Q: The target is a bacterial DUF3795 domain-containing protein. What chemical problem does its site pose for a binder?

A: The site combines a largely nonpolar helical face, edged by lysines, with a loop bearing prolines and acidic side chains. A binder has to cover the greasy surface while accommodating the charges and backbone polar groups around it. All structures and binding effects described here are inferred by computation, not observed.

Q: These are the starting sequences.

Target: MNYQKMTAPCGLDCFNCQMWLASKDDNLRKTISENYGIPYNMAVCKGCRAHGGQIPFLGMKEPCNVYKCITAKGVEICSDCDEFPCDHLHPYADKAGMVPHNTKVFNLCLIKKMGLESWAEDKAAQVKKTYFGGVFKL

Binder, a 70-residue minibinder: NKEEKAKKKADEELLDLLIEFIAHIDKDKSKEKALSALDRVVEIGGKGDPKFAERIIRIMRSYMKEFGIN

Here is the predicted structure of the unmutated complex.
């Protein structure tokens, strides 16, 4: 797994994302399409970086502000930015139970503390699992 | 030098405080715990990079506002 390519600049772990896994598993893709009301042809994702920060299944019309920012600054990931943490990483309560958007700053802090590969192998799956289980446990 | 090492240690403590804060904030919406965490960041921030501490306080307040802890 290339963790550098499969980790969003904002700290989301695309390599553990159900939408990316659905690109490799037709049964999962069907389940996601049915459970979330996403058309089957849209129930996949190649990862944030492969889509240039503009995620098709989300209906985005342009790259997200984080992707634009790191591209303009020449920074690969927000944990390496001199202005980390910043307002582009603002949390979202209205979708907290459905999407992992609020794990961004948490993941970036872990990446800054322990490095990308160690976080990706040792923590990323646990953070995502405990986040959706209602308790952040590391 | 010793002064630089002390500032780096303070900034590492601020990072740990932010990790701890985020781990609890959206599931345990305790105003008391959130304010206590902000007080600790202010205290430690006086020993580290003041701009980093300001950014940490700002994002922590953004989490509080977003999750209804005002």
């Amino acid at each position: 797994m290339n963790y550098q390519k499969m980790t969003a600049p904002c700290g989301l772990d695309c390599f553990n994302c159900q939408m990316w896994l659905a690109s490799k598993d037709d049964n999962l893709r069907k389940t996601i399409s049915e459970n979330y009301g996403i058309p089957y042809n849209m129930a996949v994702c190649k990862g944030c970086r492969a889509h240039g920060g503009q995620i098709p299944f989300l209906g985005m019309k342009e790259p997200c502000n984080v992707y634009k920012c790191i591209t303009a600054k020449g920074v690969e990931i927000c944990s390496d930015c001199d202005e980390f943490p910043c307002d582009h990483l603002h949390p979202y309560a209205d979708k907290a139970g459905m999407v992992p958007h609020n794990t961004k700053v948490f993941n970036l802090c872990l990446i800054k503390k322990m490095g990308l590969e160690s976080w990706a192998e040792d923590k990323a799956a646990q953070v995502k699992k405990t986040y959706f289980g209602g308790v952040f446990k590391l | 030098n010793k002064e630089e090492k002390a500032k780096k240690k303070a900034d590492e403590e601020l990072l740990d405080l932010l990790i701890e804060f985020i781990a609890h904030i959206d599931k345990d919406k305790s105003k008391e715990k959130a304010l206590s965490a902000l007080d600790r960041v202010v205290e430690i921030g006086g020993k580290g990079d003041p701009k980093f501490a300001e950014r940490i306080i700002r994002i922590m307040r953004s989490y509080m506002k977003e999750f209804g802890i005002n």

How do they fit together?

A: Binder helix 1 lays L15, L18, I19, I22 and A23 along the target helix carrying V105, F106 and C109, while binder D16 pairs with target K113. Binder helix 3 follows the target from D82 to A93. Each round edits the parent, meaning the best design so far, and is judged against it.

Q: What does E66A do in binder helix 3?

A: Predicted binding is improved, and the edit is carried forward. The glutamate lay against target P91, Y92 and A93 and hydrogen-bonded to the A93 backbone. Alanine retains only P91, and binder S62 also loses its hydrogen bond to target H90. Fewer contacts do not explain a gain, though alanine may help by stabilizing the helix or avoiding a partly buried charge.

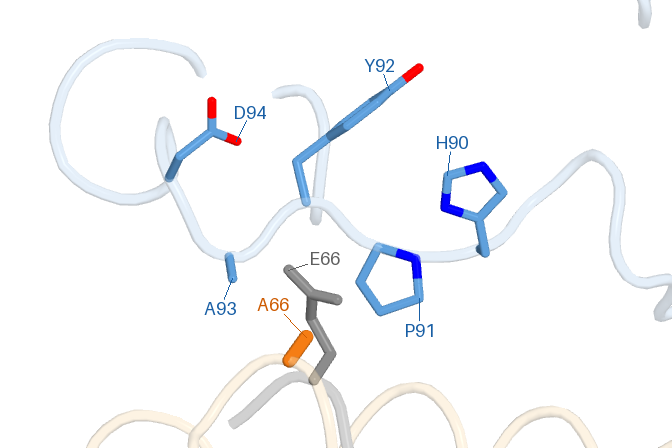
E66A beside target H90 through D94, with the old side chain gray, the new one orange and the target's residues blue. In every panel, a dashed line is a polar contact in that particular model; the text follows the consensus of the predictions, so the two can differ.

Q: What about L15M/R55L, in helices 1 and 3?

A: The pair is strongly disfavored by the calculation, so the parent stays. Binder R55 hydrogen-bonded to the backbone of target D82, E83 and F84. Leucine touches F84 and P85 but has no side-chain donor to replace those bonds. The binder settles differently: residue 15 goes from target C109 and K112 to F106, C109 and L110, and binder D11 replaces D16 opposite target K113. Losing the arginine is a plausible cause, but this round cannot separate the edits.

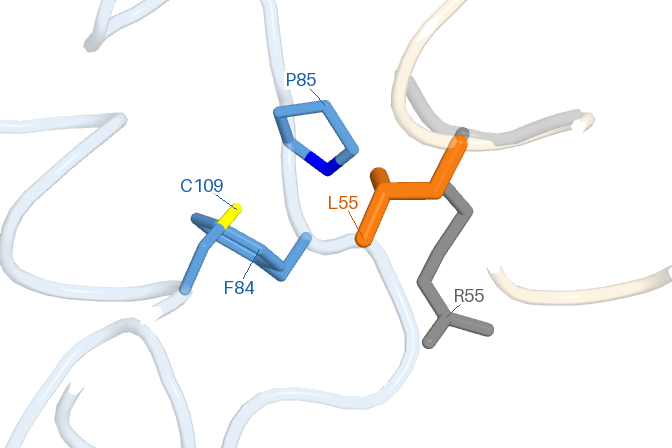
R55L near target F84, P85 and C109, with the old binder overlaid on the new pose.

Q: How does Y63S in helix 3 fare?

A: Predicted binding is greatly reduced, and tyrosine stays. It rested on target P91 and hydrogen-bonded to the backbone of target N102. Serine still meets P91 but loses that bond, and contacts from binder A23 to target F106 and binder A66 to P91 also disappear. A small hydroxyl side chain seems unable to fill the ring's place.

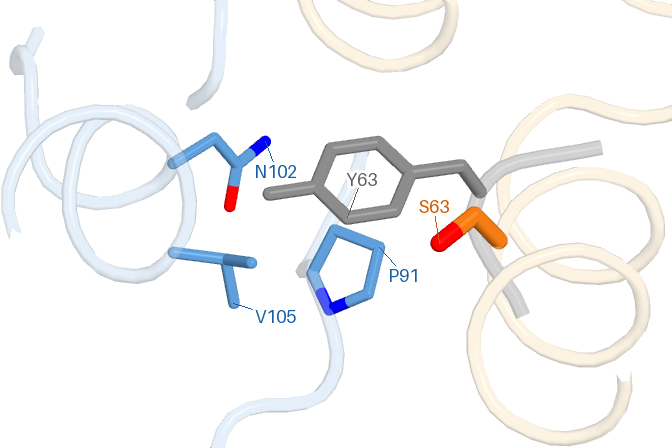
Y63S with target P91, N102 and V105.

Q: And its neighbor, with S62A?

A: Predicted binding is essentially unchanged, so the edit is not kept. The serine only grazed target P91, whereas alanine sits against target H90, and binder I59 gains target L89 and H90. The hydroxyl appears to contribute little in this parent.

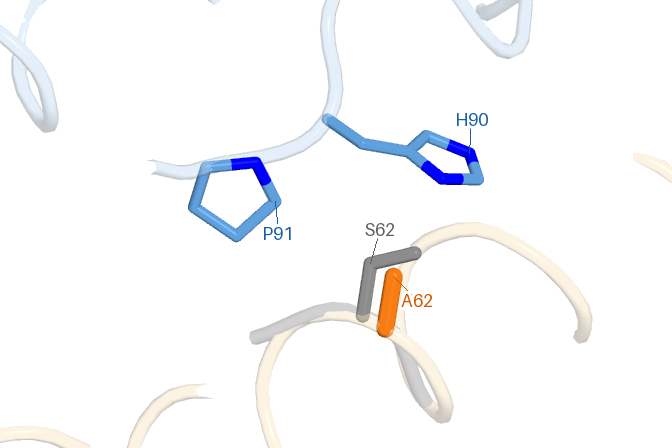
S62A next to target H90 and P91.

Q: What happens with F67H, further along helix 3?

A: The predicted effect is neutral, and phenylalanine remains. It made only glancing contact with target A96 and N102, and histidine has no consistent partner. There is probably little to lose at this peripheral spot.

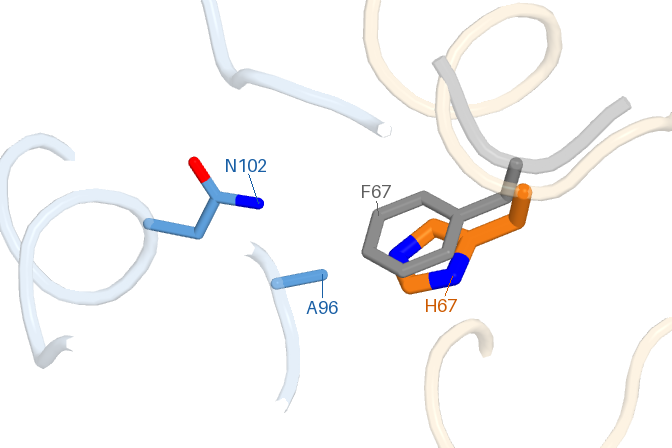
F67H near target A96 and N102.

Q: What does D26F do in helix 1?

A: The calculation favors it, and it joins E66A in the parent. The aspartate scarcely reached target Y131, while phenylalanine nestles against target T103, F106 and Y131. Binder I19 also gains target L110 and binder Y63 gains target V105, although binder K27 leaves target G134. The likely benefit is that a nonpolar ring covers an aromatic patch that a short, charged side chain suits poorly.

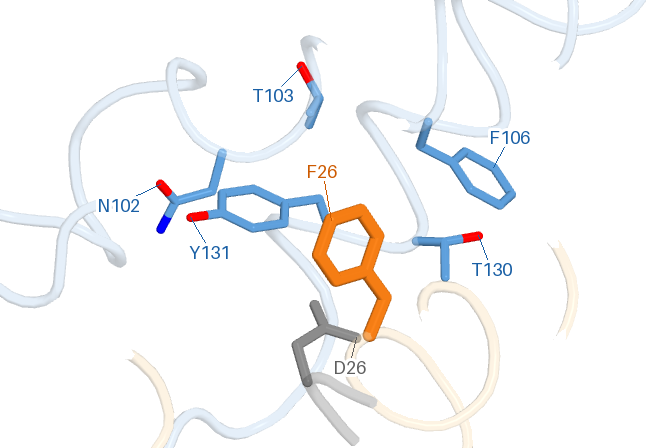
D26F among target N102, T103, F106, T130 and Y131, with the old binder overlaid on the new pose.

Q: How about I59V in helix 3?

A: Predicted binding stays about level, and the parent keeps isoleucine. That side chain touched target P85, H90 and V105. Valine, one carbon smaller, gives up H90 and holds the others, suggesting that a short branched residue is enough here.

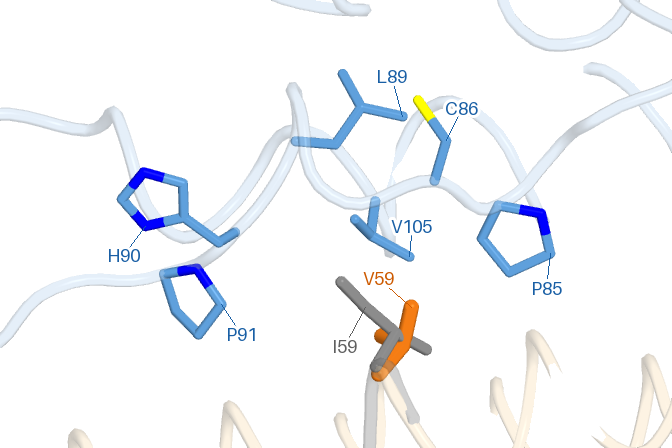
I59V with target P85, C86, L89, H90, P91 and V105.

Q: What comes of R55E?

A: The predicted effect is strongly negative, and arginine is retained. Glutamate forms a salt bridge with target K112 but cannot donate hydrogen bonds to the backbone of target D82, E83 and F84. It also brings negative charge toward an acidic loop. The binder again changes position, breaking the link between its D16 and target K113. Both replacements of R55 remove the backbone bonds and come with a displaced binder, which suggests that this arginine holds the interface in register.

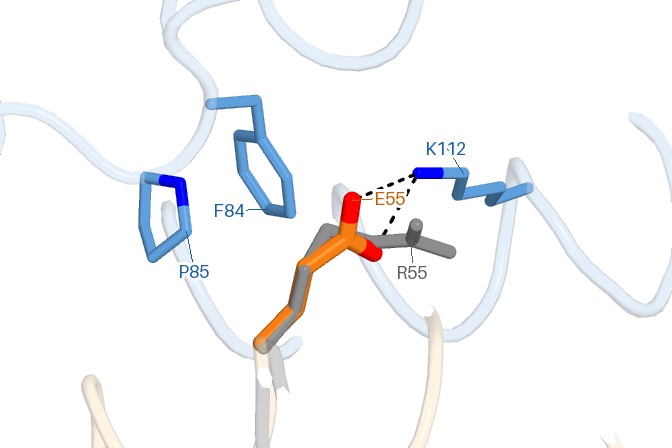
R55E near target F84, P85 and K112, with the old binder overlaid on the new pose.

Q: What about I59T/Y63H, both in helix 3?

A: Predicted binding is improved, and both edits enter the parent. Threonine, shaped much like valine, keeps target P85 and V105 and lets go of H90, which binder S62 now touches. Histidine keeps the tyrosine's contacts with target P91 and V105 but lacks its hydrogen bond to the N102 backbone, so that bond appears dispensable when a ring remains. The contacts do not explain the gain, and neither edit can be credited alone.

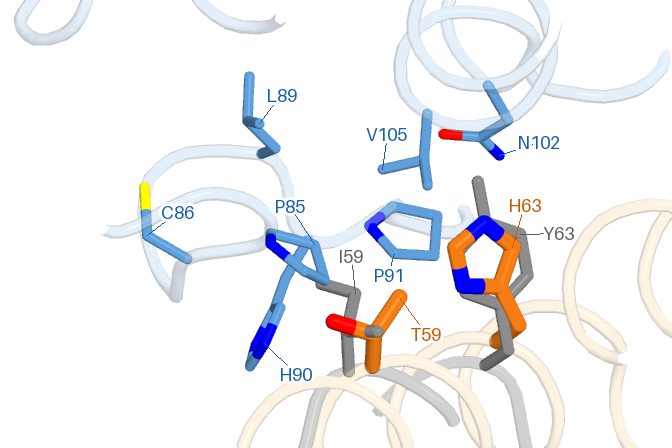
I59T/Y63H with target P85, L89, H90, P91, N102 and V105.

Q: How does H63D compare?

A: It is disfavored by the calculation, so histidine stays. Aspartate touches target P91 but not V105. Binder F26 loses target T130 and binder A66 loses target Y92, and a restored hydrogen bond from binder S62 to target H90 does not compensate. A short carboxylate is probably a poor fit between proline and valine.

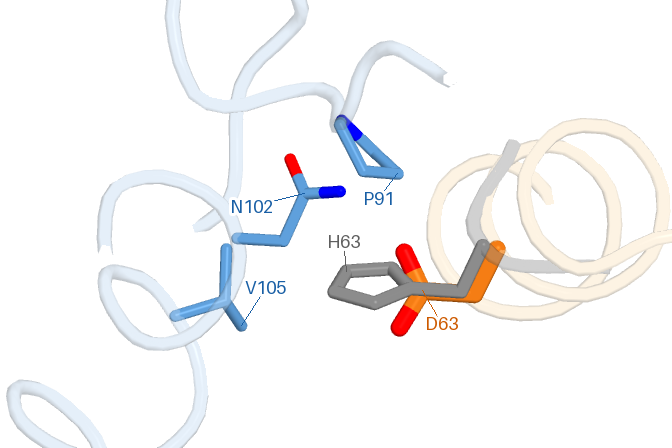
H63D with target P91, N102 and V105.

Q: What do K27G/I56T do, in helices 1 and 3?

A: Predicted binding hardly moves, and neither is adopted. The lysine only brushed target G134, and glycine is similarly loose near target T130, G133 and G134. At binder position 56, isoleucine's contact with target P85 becomes marginal with threonine. Neither original side chain looks essential, though opposing effects could cancel.

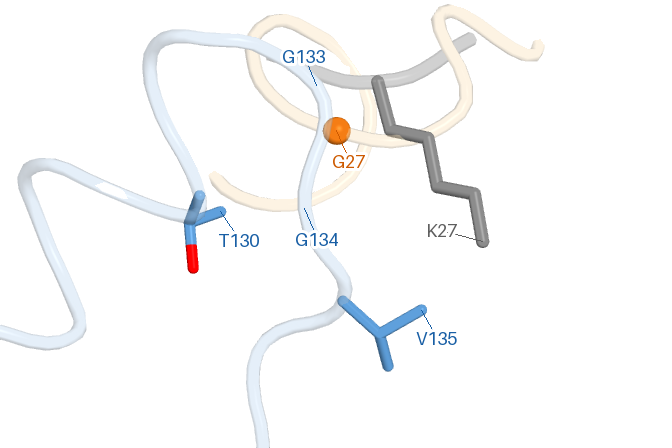
K27G beside target T130, G133, G134 and V135.

Q: And I56T alone?

A: The predicted effect is again neutral, leaving the parent as it is. The contact with target P85 weakens as before, perhaps tolerably because binder F52, R55 and T59 also surround that proline. Binder F26 loses target T130 without evident cost.

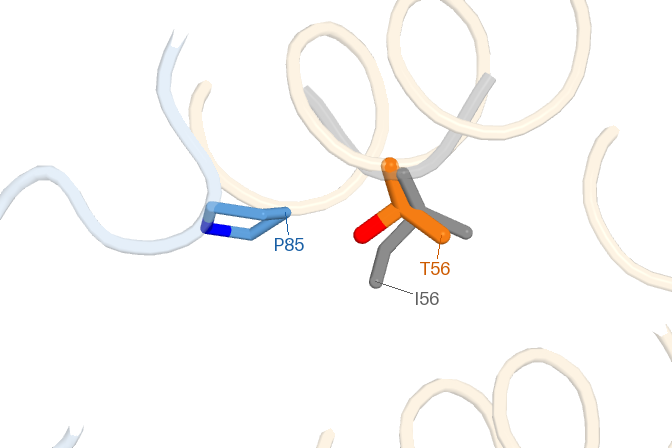
I56T next to target P85.

Q: What about L15I in helix 1?

A: The calculation has no clear preference, so leucine remains. Both isomers lie against target C109 and K112, and with isoleucine, binder L18 also reaches target V105. Either branching pattern seems to supply the nonpolar surface needed.

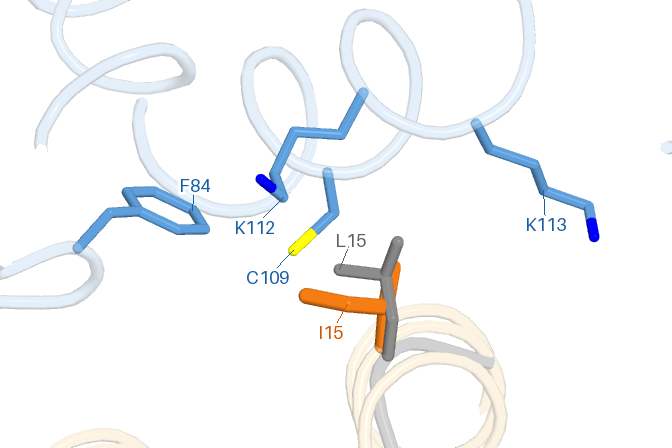
L15I with target F84, C109, K112 and K113.

Q: How does R58K in helix 3 fare?

A: Predicted binding is about the same, and the edit is set aside. Lysine preserves the salt bridge to target D87 and adds contact with target H90. Either positive side chain apparently serves.

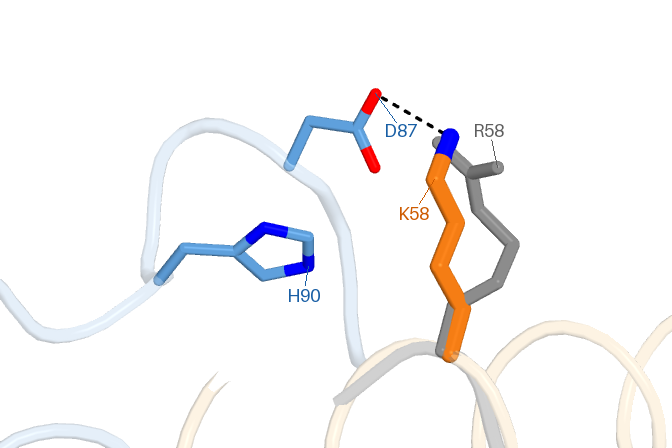
R58K with target D87 and H90.

Q: What happens with I44L/G45A in helix 2?

A: The predicted effect is negligible, and the parent stands. Neither position has a lasting target contact before or after, consistent with helix 2 acting as scaffold. Binder I19 loses target K113 with no apparent penalty.

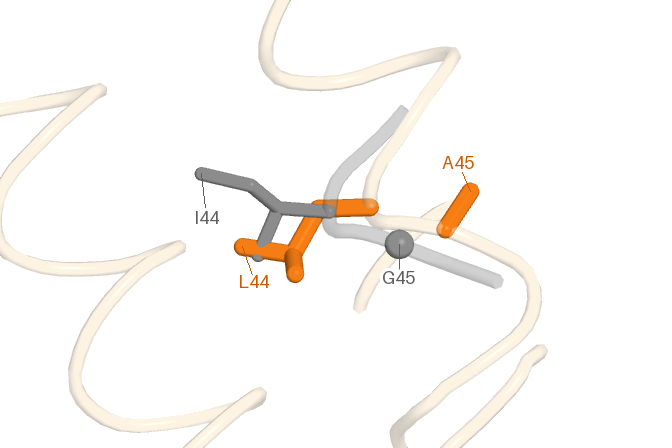
I44L/G45A, with no target residue close enough to be drawn.

Q: What does S62A do in the current parent?

A: Predicted binding is unchanged here too, and serine stays. Both residues rest against target H90, so the hydroxyl again seems optional.

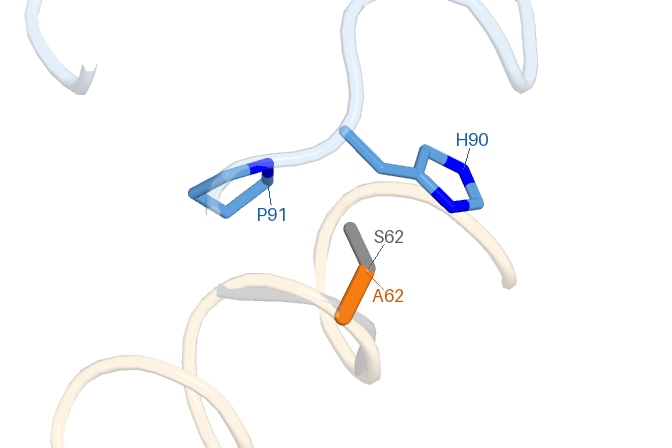
S62A beside target H90 and P91.

Q: And H63N?

A: Predicted binding is reduced, and histidine is kept. Like aspartate, asparagine holds target P91 but loses V105, while binder F26 and A66 lose target T130 and Y92, respectively. Since asparagine is neutral, charge alone is unlikely to explain the aspartate result. Serine, aspartate and asparagine all fall short of their ring-bearing parents, pointing to size and a flat surface as what matters.

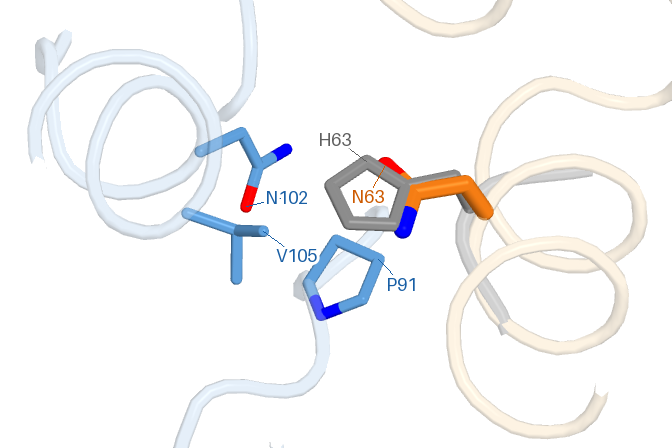
H63N with target P91, N102 and V105.

Q: Which design comes out best overall?

A: The one carrying D26F/I59T/Y63H/E66A. Its predicted binding is greatly improved over the start, and its interface is modelled with confidence.

Final binder: NKEEKAKKKADEELLDLLIEFIAHIFKDKSKEKALSALDRVVEIGGKGDPKFAERIIRTMRSHMKAFGIN

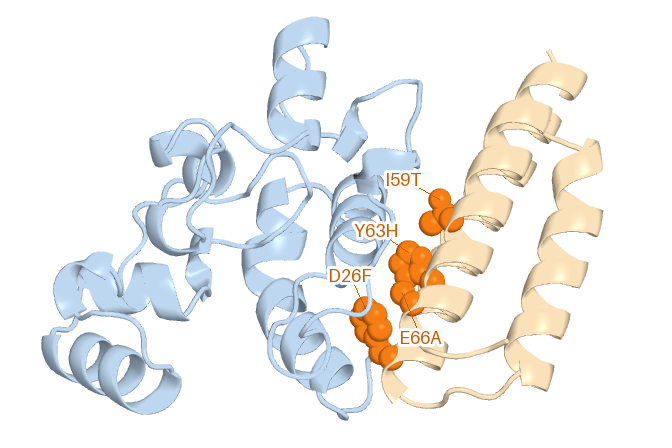
The whole final complex, with the target pale blue, the binder pale orange and side chains that differ from the start as orange spheres.

Q: What does this target want from a binder?

A: On binder helix 1, the predictions favor a nonpolar ring at 26, against target T103, F106 and Y131. It extends the hydrophobic strip of L15, L18, I19, I22 and A23, which is flanked by the salt bridge from binder D16 to target K113. Within that strip only position 15 is varied, and isoleucine matches leucine there.

On helix 3, they favor arginine at 55, bonding to the backbone of target D82 through F84, and histidine or tyrosine at 63, against target P91 and V105. Position 59 accepts a branched side chain, with threonine favored in combination with H63. Arginine or lysine at 58 pairs with target D87, and alanine is preferred to glutamate at 66. Binder positions 27, 44, 45, 56, 62 and 67 tolerate the substitutions tried.

The predictions argue against giving up R55, even for a new salt bridge, against short polar residues at 63, and against the original acidic side chains at 26 and 66.